# Designing a minibinder for a MerR-type helix-turn-helix protein

A cysteine sits on a helical surface among leucines, lysines and an arginine. This site belongs to the target, an HTH MerR-type domain-containing protein from Eubacteriales. All structures and binding effects described here are computed, and none has been measured.

Target sequence: MNREEIILRYQLSEDLLDAYLALGFQENNREDLELWMTLKQIGFDQNEMKTYMLLSKQAERTQGCRLKMLQKQRVKLLDEIHRGQACLDKVDYLKHMLQKERQLG

Starting binder, 93 residues: SSPEGDRKLAKELIVAARAAKDDEELTYIASPAFMRIRAEFLPELVEVIAQRAGLFGLNNYMNIIDLYDDKEAAERFKARVREIYDEKKAAQQ

Co-folded model of the target and the binder:
């Protein structure tokens, strides 16, 4: 699979692919590419993605550290969900107020 | 872990950090340090790693320090690592 095919298949920017390759990972390693993209999808910034990938090269030695990185990200995602729920409550309130206005008319 | 065990491991990691060949090896040394060692035994190791690391390694290192359970110590260590980062970045000019 050439560079352009990887970019299209995994929806990578050229900068993200260059960062992945600069760490010494291979274009033909599907598992590593899938991991790289998963880290982006869960919201790691590029430096966090690089740190996690380097740690993964020493999987036995770094499992605890990688687990803590994921736990930290989980908390961030839960915070985002809670903020989304609060916004939905506000939407529901405004919808309710609109419904009351229509009843008065 | 024990204080004596933590002190011994910190000394072993300092030796490894002084022998490390690149930022990748320094990252692997930093990982067990912040997972296993009490804050009181980390200052010398933090200094050795940060002085040897390039800007890439220092970013990796700050990401690992952020995981440390002792948040007051983590902020102190991160502040020191940031100082060294700024010095190295300025020296590149």
């Amino acid at each position: 699979m050439n560079r352009e095919e990887i970019i299209l298949r995994y929806q990578l920017s050229e900068d993200l692919l260059d960062a992945y390759l600069a760490l010494g990972f291979q274009e033909n390693n599907r598992e590593d590419l899938e991991l790289w993209m998963t880290l982006k999808q869960i919201g790691f910034d590029q430096n966090e993605m690089k740190t996690y990938m380097l740690l993964s090269k020493q999987a036995e030695r770094t499992q605890g550290c990688r687990l803590k990185m994921l736990q930290k990200q989980r908390v961030k995602l839960l915070d985002e969900i809670h903020r989304g729920q609060a916004c939905l409550d506000k939407v529901d309130y405004l919808k309710h107020m609109l419904q009351k206005e229509r009843q008065l008319g | 872990s024990s204080p004596e065990g933590d002190r011994k491991l910190a000394k072993e990691l300092i030796v490894a950090a002084r022998a490390a060949k690149d930022d990748e090896e320094l990252t692997y040394i930093a990982s067990p340090a912040f997972m296993r060692i009490r804050a009181e035994f980390l200052p010398e190791l933090v200094e050795v790693i940060a002085q040897r690391a390039g800007l890439f390694g220092l970013n990796n290192y700050m990401n690992i320090i952020d995981l440390y359970d002792d948040k007051e110590a983590a902020e102190r260590f991160k502040a020191r690592v940031r100082e060294i980062y700024d010095e190295k970045k300025a020296a590149q000019q």

The binder faces the target mainly with helices 2 and 4. Each trial mutates the best binder so far, called the reference, and is compared with it. Mutated residues always belong to the binder, and the partners they contact belong to the target.

## Trial 1: L67V

Is the L67V variant predicted to be the better binder?

Prediction: Yes, it is better, and becomes the reference.

On helix 4, Leu67 packs against the target's Cys65, Lys68 and Met69. Valine gives up Cys65 but keeps the other two, suggesting that a compact hydrophobic side chain fits more comfortably here.

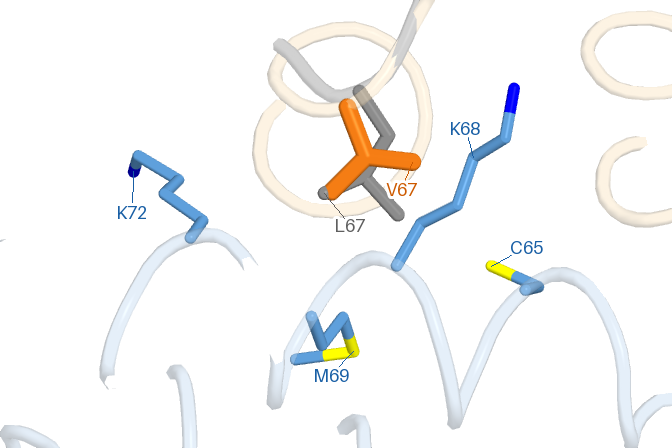
L67V near Cys65, Lys68, Met69 and Lys72, with the old side chain gray, the new one orange and the target's residues blue. Each close-up shows one of several predicted models, with close polar atoms joined by dashes; the text counts only contacts that most of the models share.

## Trial 2: Y28F

How does binding shift, if at all, with Y28F?

Prediction: It shifts downward, so the reference stays.

Tyr28, on helix 2, lies against the target's Leu54 and Gln58 and hydrogen-bonds to the Leu54 backbone. Phenylalanine preserves the packing but lacks the hydroxyl, and the missing bond is the likely cost.

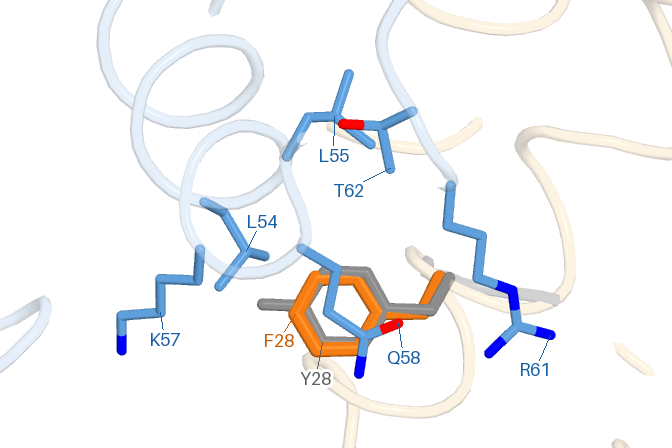
Y28F with target residues including Leu54 and Gln58.

## Trial 3: A16E+Y28F

How does A16E+Y28F affect the thermodynamic favourability of binding?

Prediction: It goes up, and both mutations enter the reference.

Ala16, on helix 1, has no lasting target contact, whereas Glu16 forms a salt bridge with Arg61. Phe28 again lacks the hydrogen bond and now rests on Lys57 and Gln58. The binder's Thr27, Ser31 and Pro32 gain contacts with Leu55, Thr62 and Arg61, respectively. Since Y28F alone is unfavourable, the comparison credits A16E, probably through its new charge pair.

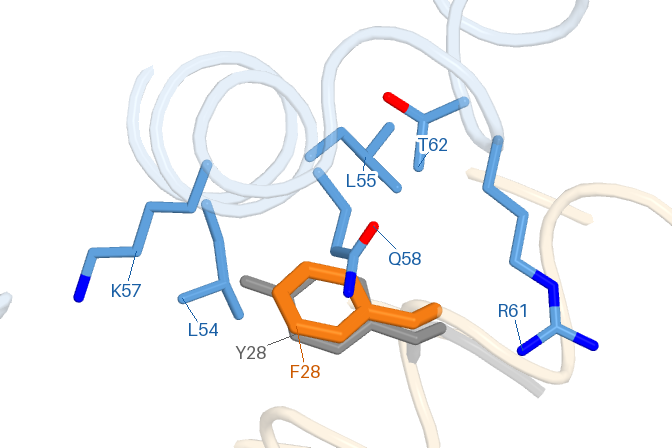
Y28F with target residues including Lys57, Gln58 and Arg61.

## Trial 4: T27E+F56K

Should T27E+F56K be avoided or adopted?

Prediction: Avoided, as binding drops sharply.

Thr27 on helix 2 touches the target's Leu54 and Leu55, while Phe56 on helix 4 covers Leu23 and Leu54. Charges are plausibly a poor match for these leucines. However, the variant cannot be placed reliably on the target, so its contacts are unknown, and neither mutation can be blamed alone.

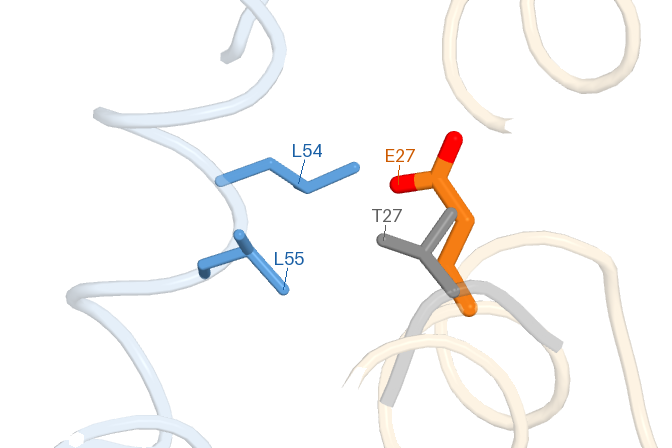
T27E near Leu54 and Leu55, with the variant superimposed on the earlier design's pose.

## Trial 5: P32D

What is the verdict on P32D: tighter, looser or the same binding?

Prediction: Tighter, and Asp32 is carried forward.

Pro32, on helix 2, rests against the target's Arg61. Aspartate keeps that contact and adds a salt bridge, the probable source of the gain. Nearby, the binder's Phe28 picks up Leu55 and Arg61, and its Ser31 moves from Thr62 to Cys65.

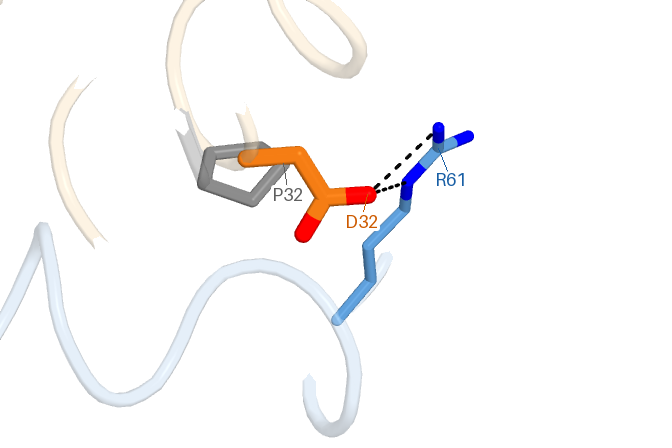
P32D beside the target's Arg61.

## Trial 6: D66S

How would you characterise the impact of D66S on the bound state?

Prediction: It is essentially unaltered, and the reference keeps Asp66.

This helix 4 aspartate forms a salt bridge with the target's Lys72, which serine only grazes. The bridge appears to contribute little, perhaps because water competes for both charges.

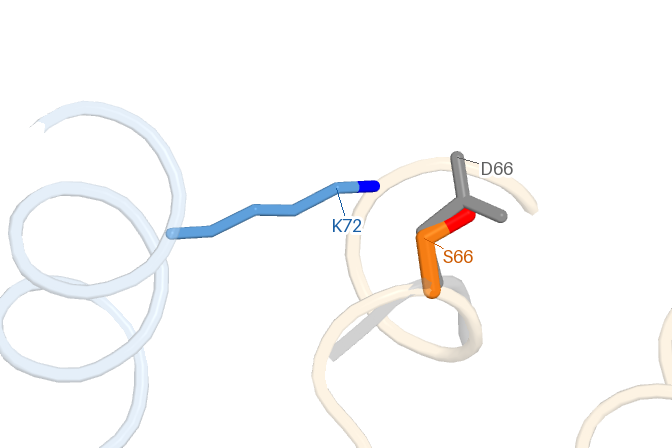
D66S beside the target's Lys72.

## Trial 7: E24I+N63E

Is E24I+N63E predicted to bind better than the reference?

Prediction: No, it is far worse and is set aside.

On helix 2, Ile24 keeps Glu24's packing on Leu54 but loses its salt bridge to Lys57. On helix 4, Asn63 hydrogen-bonds to Thr51 and the Asn47 backbone. Glu63 makes neither bond and brings negative charge close to the target's Asp45 and Glu48. Lost bonds and repulsion could both contribute.

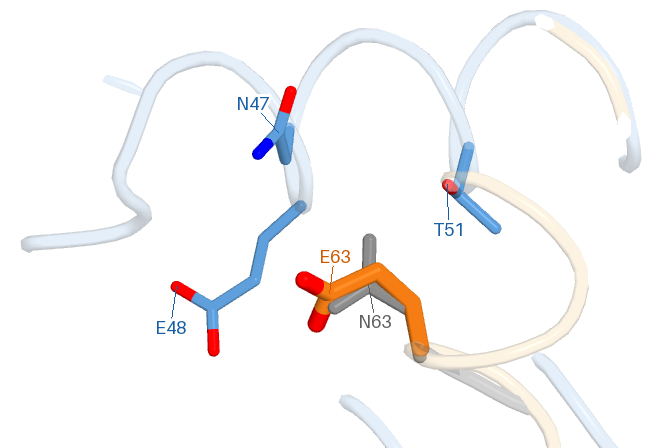
N63E near the target's Asn47, Glu48 and Thr51.

## Trial 8: S31A+D66S

Which way, if any, does S31A+D66S shift binding?

Prediction: It doesn't shift appreciably, and neither mutation is kept.

On helix 2, Ala31 sits against the target's Cys65 just as serine does, while Ser66 again gives up the Lys72 bridge. The binder's Phe28 trades Arg61 for Leu54. As D66S alone is neutral, the Ser31 hydroxyl seems dispensable.

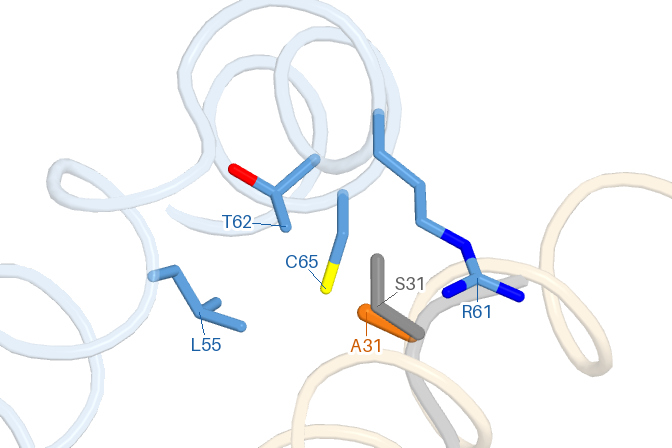
S31A with target residues including Thr62 and Cys65.

## Trial 9: E24V+N60E

What happens to the favourability of binding with E24V+N60E?

Prediction: It goes down, so the reference stands.

Val24 loses the Lys57 salt bridge and hardly reaches Leu54. On helix 4, Glu60 retains Asn60's hydrogen bonding to Thr51, adds a bond to that residue's backbone, and packs on Lys50 and Leu54. These additions may fail to repay the loss at position 24, though the two effects cannot be separated.

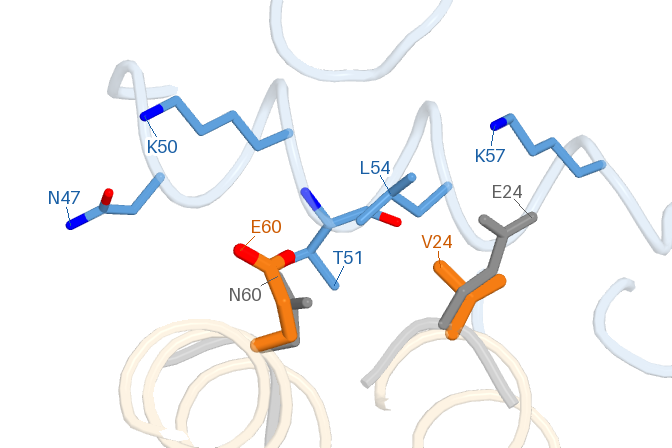
N60E and E24V near the target's Lys50, Thr51, Leu54 and Lys57.

## Trial 10: V67W

Is V67W a mutation to adopt or to avoid?

Prediction: One to avoid, since binding drops.

In the reference, Val67 touches the target's Lys68, Met69 and Lys72. Tryptophan adds Cys65, while the binder's Asp66 loses its bridge to Lys72. That bridge seems expendable, so crowding is the likelier explanation, consistent with valine also outperforming leucine.

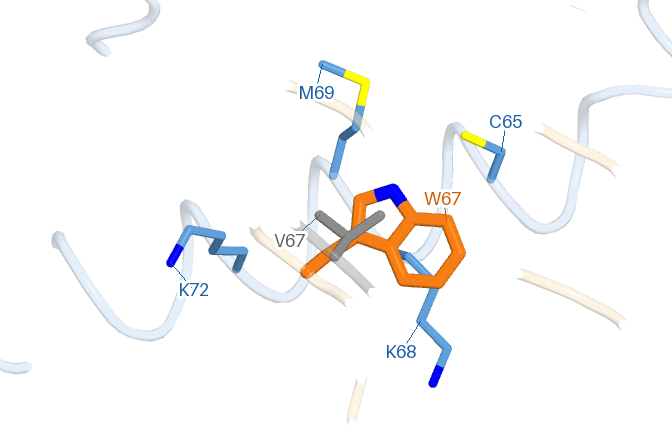
V67W among the target's Cys65, Lys68, Met69 and Lys72.

## Trial 11: N63G

Does N63G give tighter, looser or unchanged binding?

Prediction: Looser, and Asn63 stays.

Glycine loses the hydrogen bonds to the target's Asn47 and Thr51, along with the packing on Glu48 and Thr51. It may also weaken helix 4. This single mutation supports a real role for asparagine, which offers both a hydrogen-bond donor and an acceptor without carrying a charge.

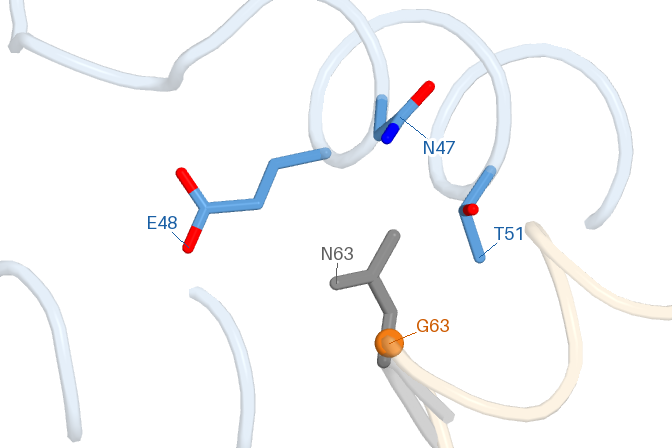
N63G near the target's Asn47, Glu48 and Thr51.

## Trial 12: S31A+M35E

What does S31A+M35E do to the bound state?

Prediction: It leaves it about as stable, so the reference is unchanged.

Met35, on helix 2, lies across the target's Gly64, Cys65 and Lys68. Glutamate packs only on Gly64 but forms a salt bridge with Lys68, while Ala31 keeps Cys65 and adds Thr62. The new interactions may roughly offset the lost packing.

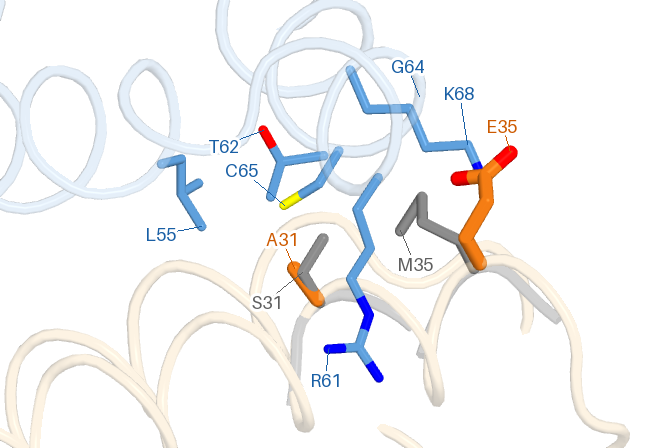
M35E and S31A near the target's Thr62, Gly64, Cys65 and Lys68.

## Trial 13: M35R

Is the M35R variant expected to be the better binder?

Prediction: No, it is much worse, and Met35 stays.

Like glutamate, arginine retains packing only on the target's Gly64, but it gains no salt bridge in exchange. The binder's Phe28 also loses Arg61. A positive charge near the target's Lys68 probably compounds the lost packing.

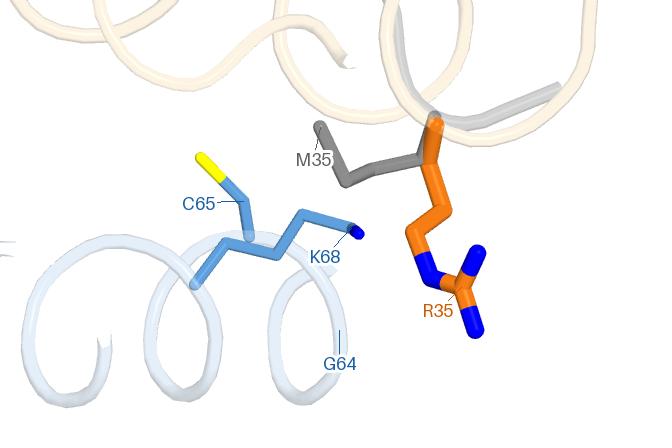
M35R near the target's Gly64, Cys65 and Lys68.

## Trial 14: F28M+N59V

Does binding shift with F28M+N59V?

Prediction: Not noticeably, and the pair is left out.

Methionine reproduces Phe28's contacts with the target's Leu55, Gln58 and Arg61. On helix 4, Asn59 only brushes Asn47 and Thr51, whereas valine packs on Asn47. A flexible hydrophobic chain can apparently stand in for the ring, at least alongside Val59.

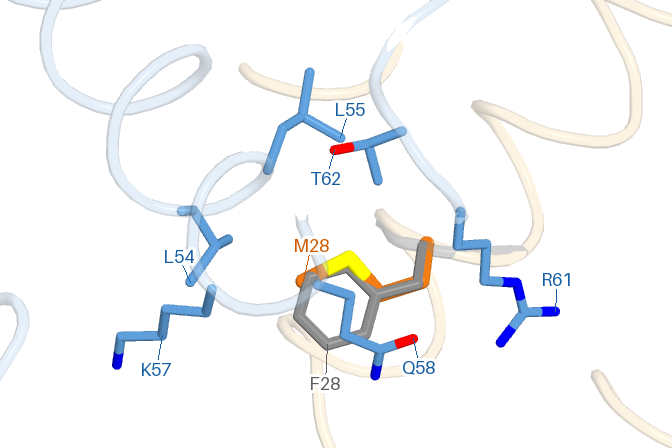
F28M with target residues including Leu55, Gln58 and Arg61.

## Trial 15: F28K

How does the favourability of binding respond to F28K?

Prediction: It falls steeply, so Phe28 remains.

Lysine keeps the target's Gln58 but loses Leu55 and Arg61. It is roughly as long as methionine, so the likely problem is its charge, which suits neither a leucine surface nor the target's nearby Lys57 and Arg61.

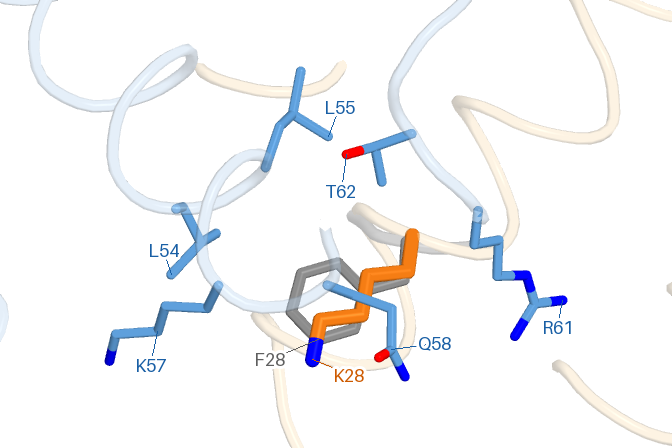
F28K with target residues including Leu55, Lys57, Gln58 and Arg61.

## Trial 16: F28L+M35E

Should F28L+M35E be taken up or avoided?

Prediction: Avoided, because binding weakens.

Leu28 reaches only the target's Gln58, and Glu35 again trades packing for a Lys68 bridge. The binder's Thr27 loses Leu55 and its Ser31 loses Cys65, although its Asn59 gains Asn47. M35E is tolerated alongside S31A, so leucine's shorter reach is a plausible cause, but an unproven one.

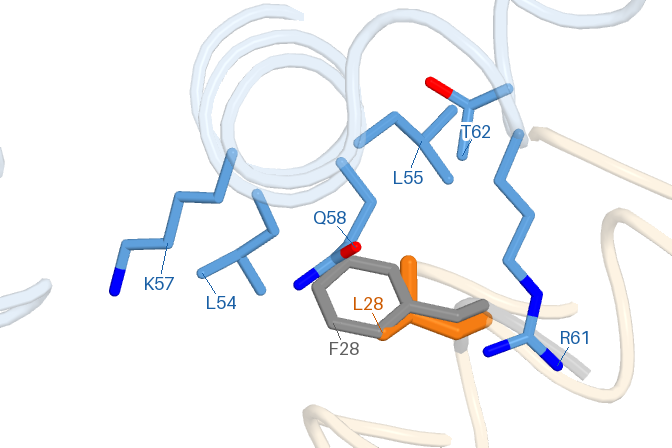
F28L with target residues including Leu55, Gln58 and Arg61.

## Trial 17: S31A+Y61L

With S31A+Y61L, is binding tighter, looser or the same?

Prediction: Tighter, and both mutations join the reference.

Ala31 keeps the contact with the target's Cys65, and the binder's Phe28 swaps Arg61 for Leu54, as in trial 8. Binder position 61, on helix 4, has no persistent target contact as either tyrosine or leucine. The neutral pairs containing S31A hint that Y61L matters, but it is untested alone and the contacts do not explain the gain.

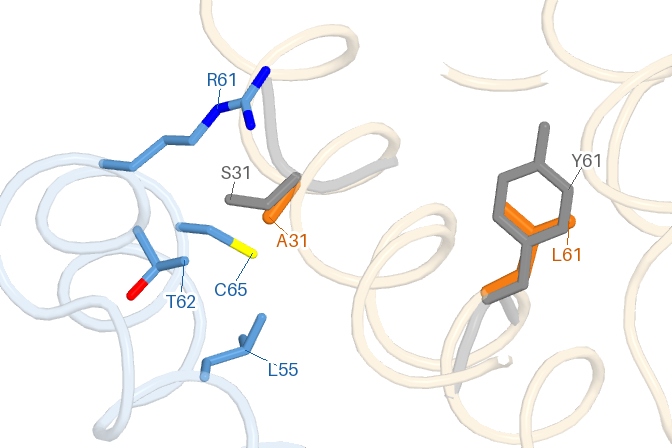
S31A and Y61L, with target residues including Thr62 and Cys65.

## Trial 18: I29M+D32Y

How would you describe the effect of I29M+D32Y on the bound state?

Prediction: It is strongly destabilised, and the reference is retained.

Ile29, on helix 2, only skims the target's Arg61, and methionine makes no regular contact. Tyr32 still packs on Arg61 but cannot form aspartate's salt bridge. That loss fits the lesson of P32D, although I29M may share the cost.

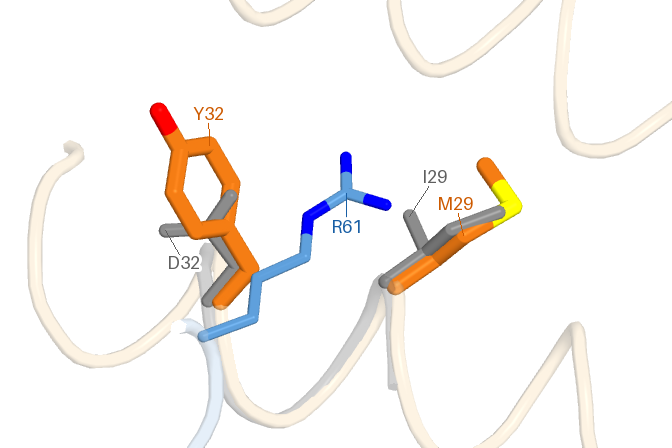
D32Y and I29M near the target's Arg61.

## The best design

The best design comes from trial 17 and carries A16E+Y28F+S31A+P32D+Y61L+L67V. It is predicted to bind far better than the starting binder, with a confidently modelled interface.

Final sequence: SSPEGDRKLAKELIVEARAAKDDEELTFIAADAFMRIRAEFLPELVEVIAQRAGLFGLNNLMNIIDVYDDKEAAERFKARVREIYDEKKAAQQ

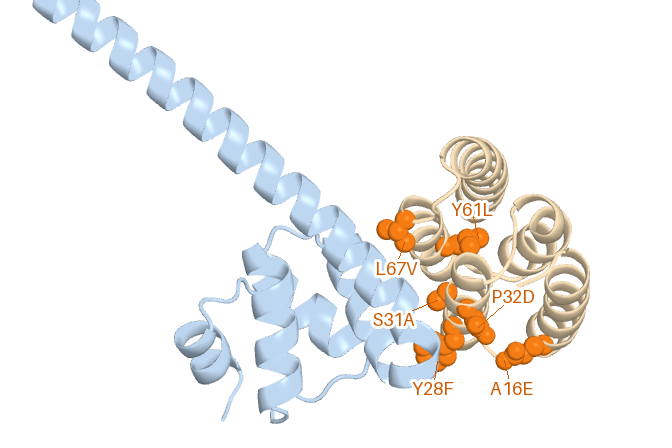
The final complex, with the target pale blue, the binder pale orange and side chains that differ from the start shown as orange spheres.

## What this target wants from a binder

The predictions favour acidic side chains around the target's Arg61, supplied by the binder's Glu16 and Asp32. Glu24, which pairs with Lys57, also looks worth keeping, though it is only replaced alongside other mutations. The bridge from Asp66 to Lys72 appears optional.

Over the target's leucines, they favour uncharged packing from the binder's Thr27, Phe56 and a long hydrophobic or aromatic residue at 28. Around the target's Cys65, Lys68 and Met69, the preferred binder has a small residue at 31, methionine at 35 and compact valine at 67. At the polar end, neutral Asn63 bonds to the target's Asn47 and Thr51, with the binder's Asn60 alongside.

The predictions argue against positive charge at binder positions 28 and 35, bulk at 67 and glycine at 63. Paired mutations also caution against charging 27 and 56 together, placing an acid at 63, or removing the acid at 32.